A phenylalanine on a helical stretch of the target lies beside a row of strand residues and offers the binder an aromatic surface to lean on. The target is an outer membrane beta-barrel domain-containing protein from Bacteroidota, and the binder is a 69-residue minibinder. Nothing here is measured in the lab: structures and outcomes are both computed.

Target sequence: MRTFLLTAAACAFAQNARPWSIGVQVGLNIPAYRSSTPVDKAVVLPGFTGGVGLQYALSDRWAIVSGIYFSQRNSAYLVRESYPDDTTIGNIRDEYTVHISNDGRLELAHLELPLLLQWSFMRMEHSRSYFLMGVHGGYRLFTRNYGQTQVALEGLDFLPLFGFSPQTRVIVAEGAIEHGRVEFRQSDLGVWFGGGNAYRMGRGEMSFEMRAFTGLVNIFRVPSGQRFYNGSVMFMTGYHF

Starting binder: MKRGPFHFRFKVNVETIKVDGKEVKVLVITKYDADDDPLGEVYIDLETKEVVLVKAFNPNHVKKARVID

The predicted pose of the binder on its target:
């Protein structure tokens, strides 16, 4: 049994003289998070993705696609909060409301290992069109969460006595870079869909590809009921030798 | 519900400190993280409305501050 299976595998490889191809792909990564975190506004920003791709031909129309990719996802956010507080100055208690505007950036980087099935639904003499679908695992490399916070204090009776206007704001922590203070999981898991075209160029293929990714796991570690799922739309180009 | 990584809290006090040998009344604003750990303090002169001191307990979160009127 084992000898026959090894012989059959060797014959399969021999029938496909070059079943493997290796390539380099680079692209733009547009984040598409799904999140229940209470933010007032969020804007996605283009990031980079790139890596080494590996393709294994199963037939003239089917291939397995894998590799190792770096993926950077960038976004900007705005969190506004208000809460009541008090302070005591001398023997006088002063009640006020704190208004916070936290305007920041989130940079999230992963190492990703996809396992995709490629189907070439259209083949021409020097080109092909294909679909991709499958899964990937991810490993968090780093997180950066930085920006500035504006604080306004409403209803402190002593502030107008010193000439502070109601429009007065205090900016705190301008340009700070946060290291390791963000509670994200190390591991990620998700599904991919995509498609593209490959063109024969020299001894290999040039490709233009779009991939869409949605996460299956909450990547927040905090058991607060808040959910944050990774996600992307990627536009990639590459060359497989 | 615990606060997420994008949420901070601030506490306000008034203190008297010495600046260049003179006593100065200041507004003290303390920034806290989601776990209520202090990150830094900003000292604002109540008469000039200028920041006179920033204590950065964590310089990644509190580097500088300014007042906008």
């Amino acid at each position: 049994m084992r000898t026959f299976l090894l012989t059959a595998a060797a014959c399969a490889f021999a029938q496909n003289a070059r079943p493997w191809s290796i390539g380099v792909q680079v692209g733009l990564n547009i984040p598409a998070y799904r999140s229940s975190t209470p933010v007032d506004k969020a804007v996605v920003l283009p990031g980079f993705t790139g890596g080494v791709g590996l393709q294994y031909a199963l037939s003239d129309r089917w291939a397995i696609v894998s590799g190792i990719y770096f993926s950077q996802r960038n976004s900007a956010y705005l969190v506004r909060e208000s809460y009541p507080d008090d302070t005591t100055i001398g023997n006088i208690r002063d009640e006020y409301t704190v208004h916070i505007s936290n305007d920041g950036r989130l940079e999230l980087a992963h190492l990703e290992l996809p396992l995709l099935l490629q189907w070439s639904f259209m083949r021409m003499e020097h080109s092909r069109s294909y679909f991709l679908m499958g899964v990937h695992g991810g490993y968090r490399l780093f997180t950066r969460n930085y920006g500035q916070t504006q604080v306004a204090l409403e209803g402190l009776d002593f502030l107008p006595l010193f000439g502070f206007s109601p429009q007065t704001r205090v900016i705190v922590a301008e340009g700070a870079i946060e290291h390791g203070r963000v509670e994200f999981r190390q591991s990620d898991l998700g599904v991919w869909f995509g498609g593209g075209n490959a063109y024969r160029m020299g001894r290999g293929e040039m490709s233009f590809e779009m991939r869409a990714f949605t996460g299956l796991v909450n990547i927040f570690r905090v058991p607060s009921g808040q959910r944050f799922y990774n996600g992307s739309v990627m536009f990639m180009t590459g060359y497989h030798f | 519900m615990k606060r997420g990584p994008f949420h901070f809290r601030f506490k306000v006090n008034v203190e008297t400190i010495k600046v260049d040998g003179k006593e100065v009344k200041v507004l003290v604003i303390t920034k806290y993280d989601a776990d209520d750990d202090p990150l830094g303090e900003v000292y604002i002169d109540l008469e000039t409305k200028e920041v006179v001191l920033v204590k950065a307990f964590n310089p990644n979160h509190v580097k500088k501050a300014r007042v906008i009127d």

That phenylalanine is the target's F158, initially touched by binder V14 and L27. The binder's first strand runs along target Y83 to I89, and its fifth strand pairs with target R169 to I171. Each candidate is made from the current lead, at first the starting binder, and compared with it.

Once K63E/A65F is adopted, the binder is predicted to bind as before. Both positions are in a loop. E63 gives up the lysine's contact with target A176, while F65, despite its bulk, only grazes target V172. The current lead stays.

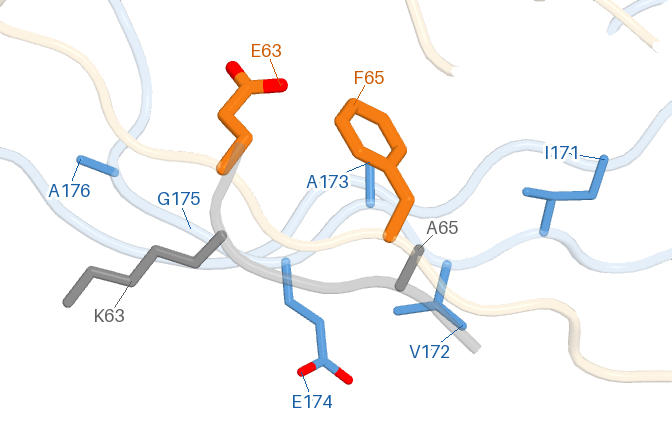
K63E/A65F near target I171 to A176, with old side chains gray, new ones orange and target residues blue. In every panel, a dashed line is a polar contact in that particular model; the text counts only contacts that most of the models share.

The F10Y mutant should bind just as the current lead does. On the first strand, the tyrosine keeps the backbone hydrogen bond to target Y83 and still rests against target I100, V151 and V172, though no longer T149. This mostly nonpolar patch seems to tolerate a hydroxyl without rewarding it, and F10 stays.

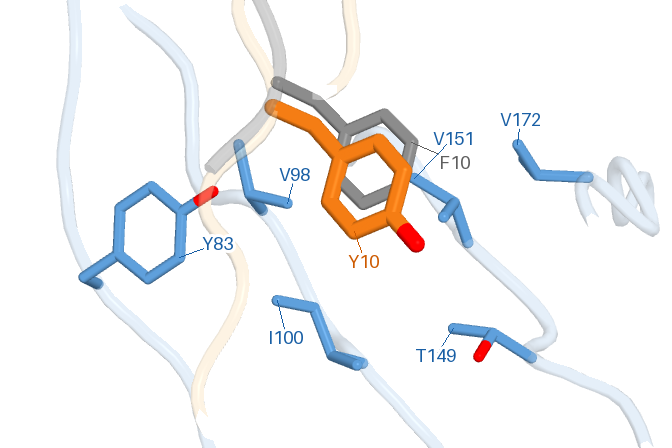
F10Y among target Y83, I100, T149, V151 and V172.

K11V/D69N renders the binder less sticky in the model. Valine on the first strand cannot replace the lysine's salt bridge to target D85, and binder R9 also loses its bridge to target E81. At the C-terminus, N69 still hydrogen bonds to target S165 and T168. The lost charge pairing is the likelier cause, though this candidate cannot separate the edits. Both are dropped.

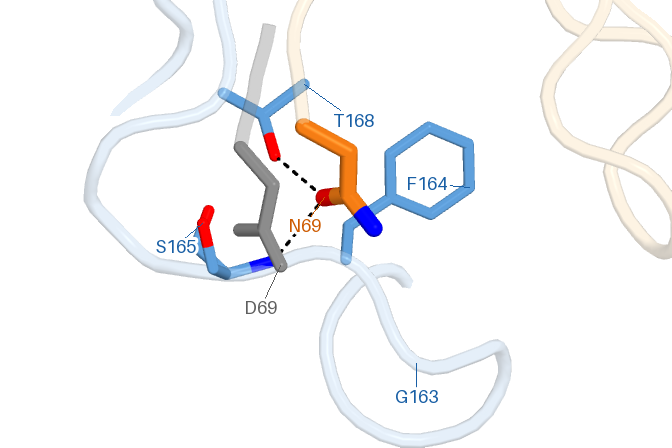
D69N beside target G163, F164, S165 and T168.

With L27K/K64Y, predicted binding weakens. On the second strand, K27 leaves target F158 for F164, and binder V14 loses F158 too. In its loop, Y64 keeps the backbone bond to target A173 and adds contact with E174. A charge may suit the aromatic patch poorly, but either edit could be responsible, and neither is kept.

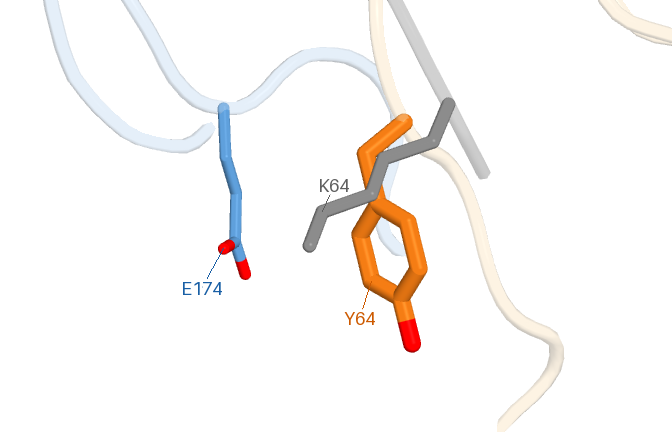
K64Y next to target E174.

For R9I, the computed call is no difference. Isoleucine on the first strand still lies against target Y83 but cannot form the arginine's salt bridge to E81. That bridge therefore looks dispensable, and the current lead is unchanged.

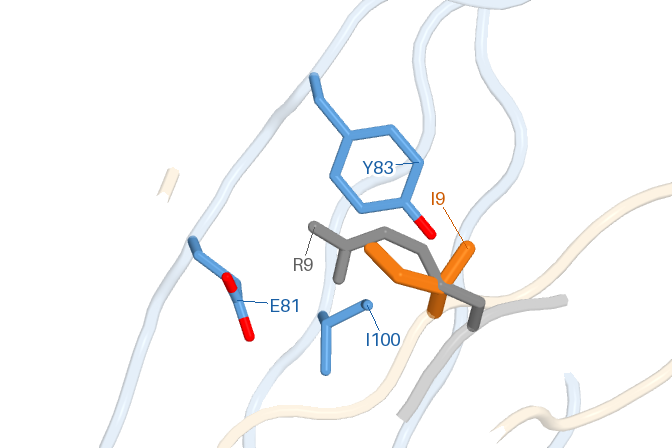
R9I with target E81, Y83 and I100.

Once F10Y/I44Q is adopted, the binder is predicted to bind far more loosely. I44, on the third strand, sits against target V170, which glutamine only brushes. The pose shifts, binder I29 also loses V170, and binder R66 loses its backbone pairing with target I171. Y10 keeps its bond to target Y83 but leaves V172. Since F10Y alone is neutral, suspicion falls on placing a polar amide in a hydrophobic contact, perhaps aggravated by the tyrosine. The pair is discarded.

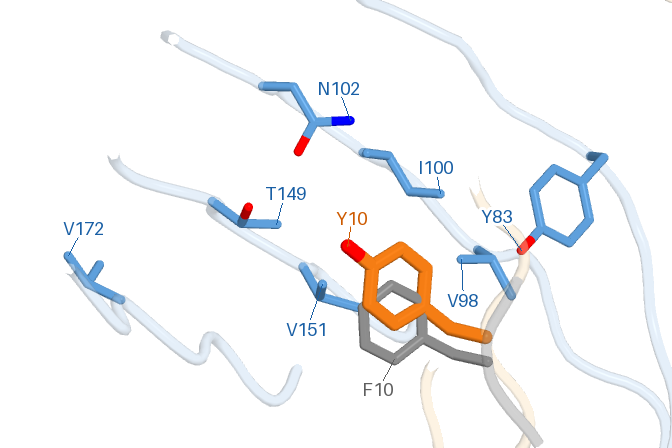
F10Y with target Y83, I100, T149, V151 and V172.

The V67D mutant should bind less avidly than the current lead. V67 only skims target T168 to V170, but it sits in the middle of the fifth strand. With aspartate there, the pose shifts and its neighbours R66 and I68 lose their backbone bonds to target I171 and R169. Aspartate is a poor strand former and probably unsettles the pairing, so V67 stays.

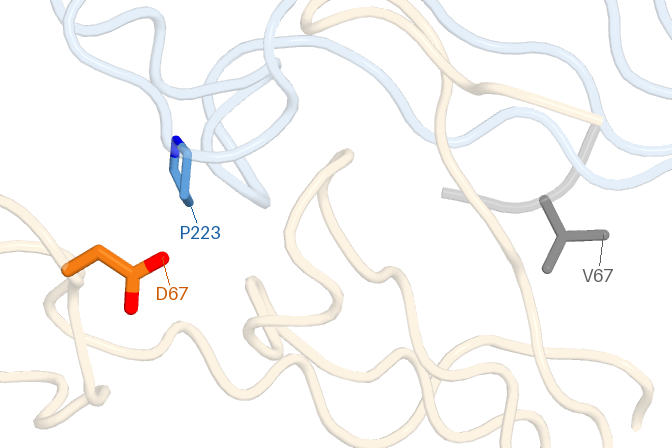
V67D and target P223, with the old binder laid onto the new pose.

H61F renders the binder no more or less sticky in the model. The loop histidine hydrogen bonds to target E178, whereas phenylalanine finds no stable partner. Binder N60 picks up a bond to the backbone of E178, which may compensate. The edit is not carried forward.

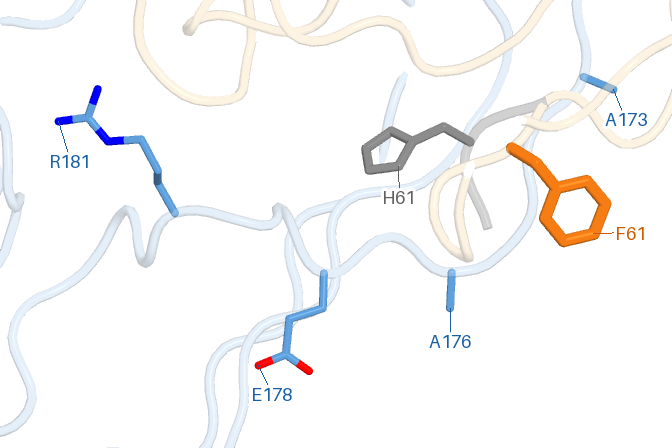
H61F near target A173, A176, E178 and R181.

With L46S, predicted binding weakens. The loop leucine spans target F162 and F164, while serine reaches only F162. Binder I44 gains contact with F164, but binder L27 loses target F158. A small polar side chain probably covers this aromatic cluster too thinly, and L46 stays.

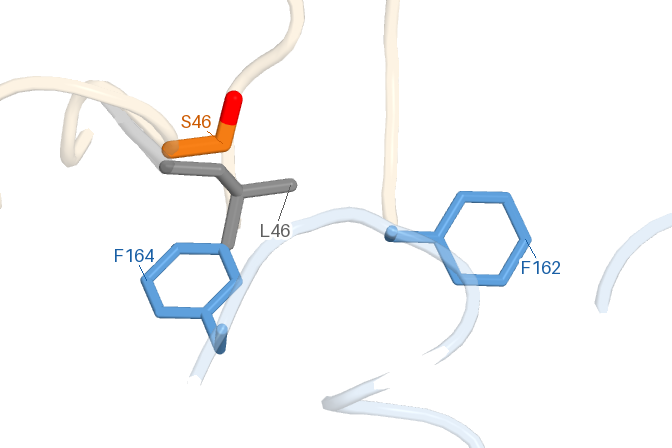
L46S beside target F162 and F164, with the old binder laid onto the new pose.

For N58Y, the computed call is better. The loop asparagine has no lasting target contact, but tyrosine both hydrogen bonds to target R181 and lies against it, a good use of a ring with a polar tip. Binder D37 also gains a salt bridge to R181, and binder N60 a backbone bond to target G175. This candidate becomes the current lead.

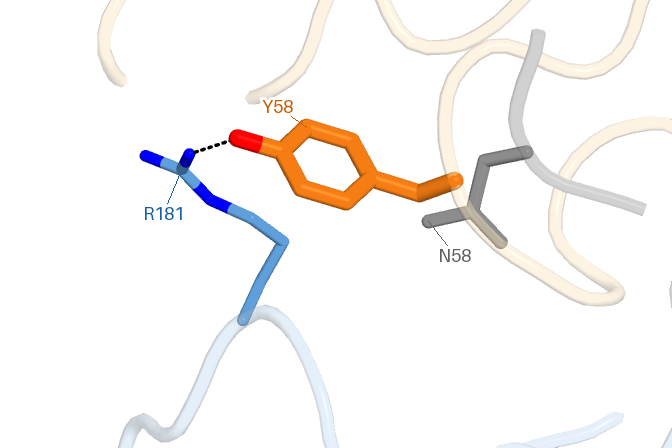
N58Y next to target R181.

Once L27V/K64Y is adopted, the binder is predicted to bind more loosely. V27 still touches target F158, and Y64 keeps the backbone bond to target A173 while also resting on it. The contacts do not explain the decline. Both candidates carrying K64Y fall back, but both also replace L27, so the blame is unresolved. Neither edit is kept.

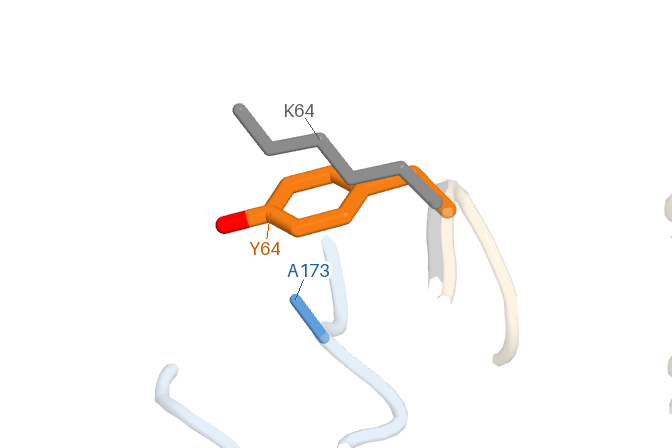
K64Y next to target A173.

The D69N mutant should bind just as the current lead does. The amide retains hydrogen bonds to target T168 and the backbone of S165, so the side chain's charge appears unnecessary. This points to K11V as the costly half of K11V/D69N, although that pair was made on an earlier lead. D69 stays.

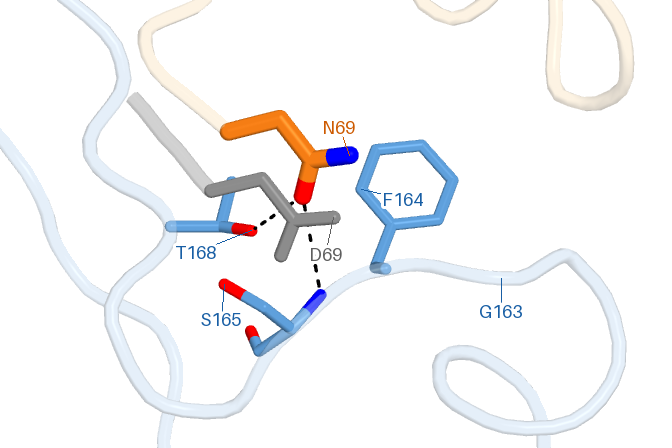
D69N with target G163, F164, S165 and T168.

R3S/L27I renders the binder less sticky in the model. Near the N-terminus, serine only grazes target Q226, as arginine did, and I27 still touches target F158. Further off, binder K31 loses a salt bridge to target E174, and binder N60 leaves target G175. Every L27 replacement so far accompanies a decline, suggesting that leucine's shape matters, but none is tested alone. Both edits are dropped.

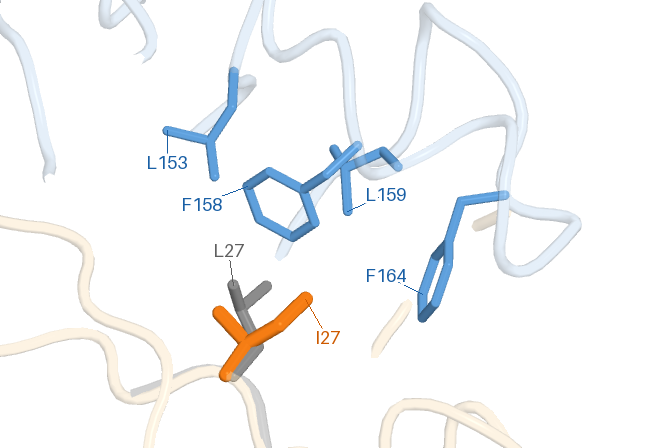
L27I among target L153, F158, L159 and F164.

With V14S/D37G, predicted binding holds steady. On the first strand, serine keeps the valine's contacts with target I89 and F158, while glycine in the loop forfeits the salt bridge to target R181. The K31 and N60 contacts disappear here too, so their loss alone is a weak explanation for the previous result. The current lead stays.

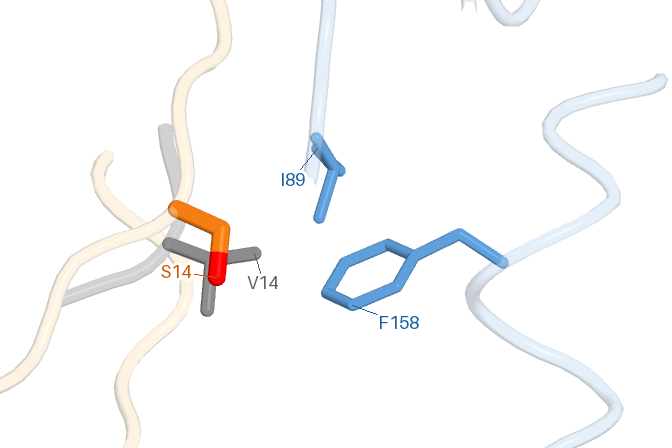
V14S beside target I89 and F158.

For K49N, the computed call is worse. The loop lysine lies along target G163 and F164 and hydrogen bonds to the backbone of G163. Asparagine holds none of these contacts, presumably because it is too short, and binder D69 also loses its bond to target T168. K49 stays.

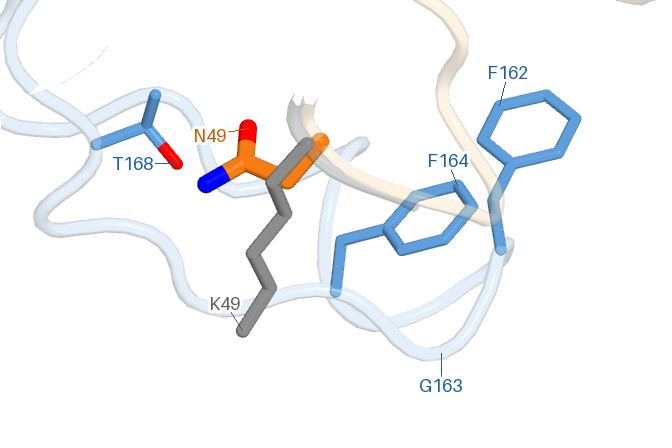
K49N near target F162, G163, F164 and T168.

Once F8E/D37E is adopted, the binder is predicted to bind more tightly. Both positions are in loops. F8 simply rests on target N102, whereas E8 hydrogen bonds to target N102, H179 and the backbone of G180, and binder F6 settles against target V79, N102 and H179. E37 loses the salt bridge to target R181 and finds no replacement. A carboxylate suiting this polar corner is the likelier source of the gain, though neither edit is isolated. Both are carried forward.

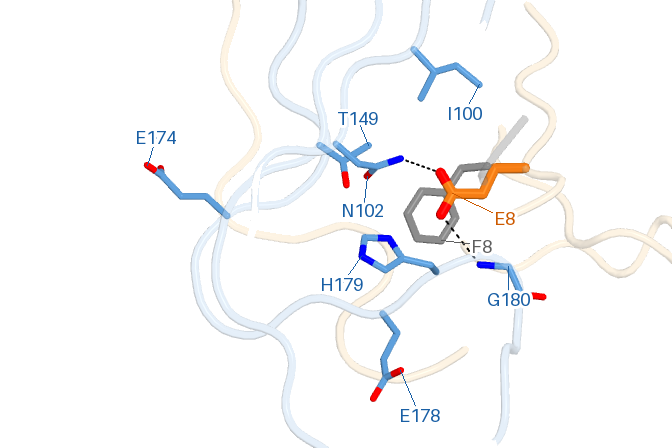
F8E among target N102, E178, H179 and G180.

The best design overall carries F8E/D37E/N58Y. It is predicted to bind far better than the starting binder, with a confidently modelled interface.

Final binder: MKRGPFHERFKVNVETIKVDGKEVKVLVITKYDADDEPLGEVYIDLETKEVVLVKAFYPNHVKKARVID

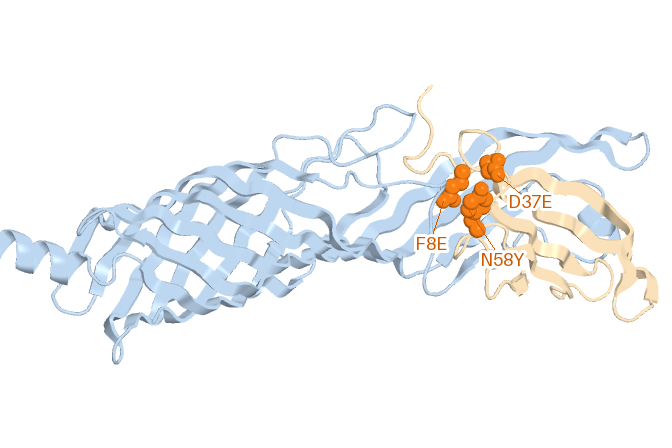
The whole final complex, with the target pale blue, the binder pale orange and side chains that differ from the start as orange spheres.

The predictions favor a binder that pairs its backbone with target Y83, T87, R169 and I171 and covers the nonpolar surface nearby. In binder numbering, that means an aromatic ring at 10, a strand-friendly residue at 67, and aliphatic side chains at 44 for target V170 and at 46 for target F162 and F164. Leucine is the safest choice at 27, against target F158.

Around the polar edges, they favor tyrosine at 58 for target R181, lysine at 49 for the backbone of target G163, and probably glutamate at 8 for target N102 and H179 and lysine at 11 for target D85. Binder positions 9, 14, 37, 61, 63, 65 and 69 appear more forgiving. The predictions argue against aspartate in the middle of the fifth strand, polar replacements at 44 or 46, and a shorter side chain at 49.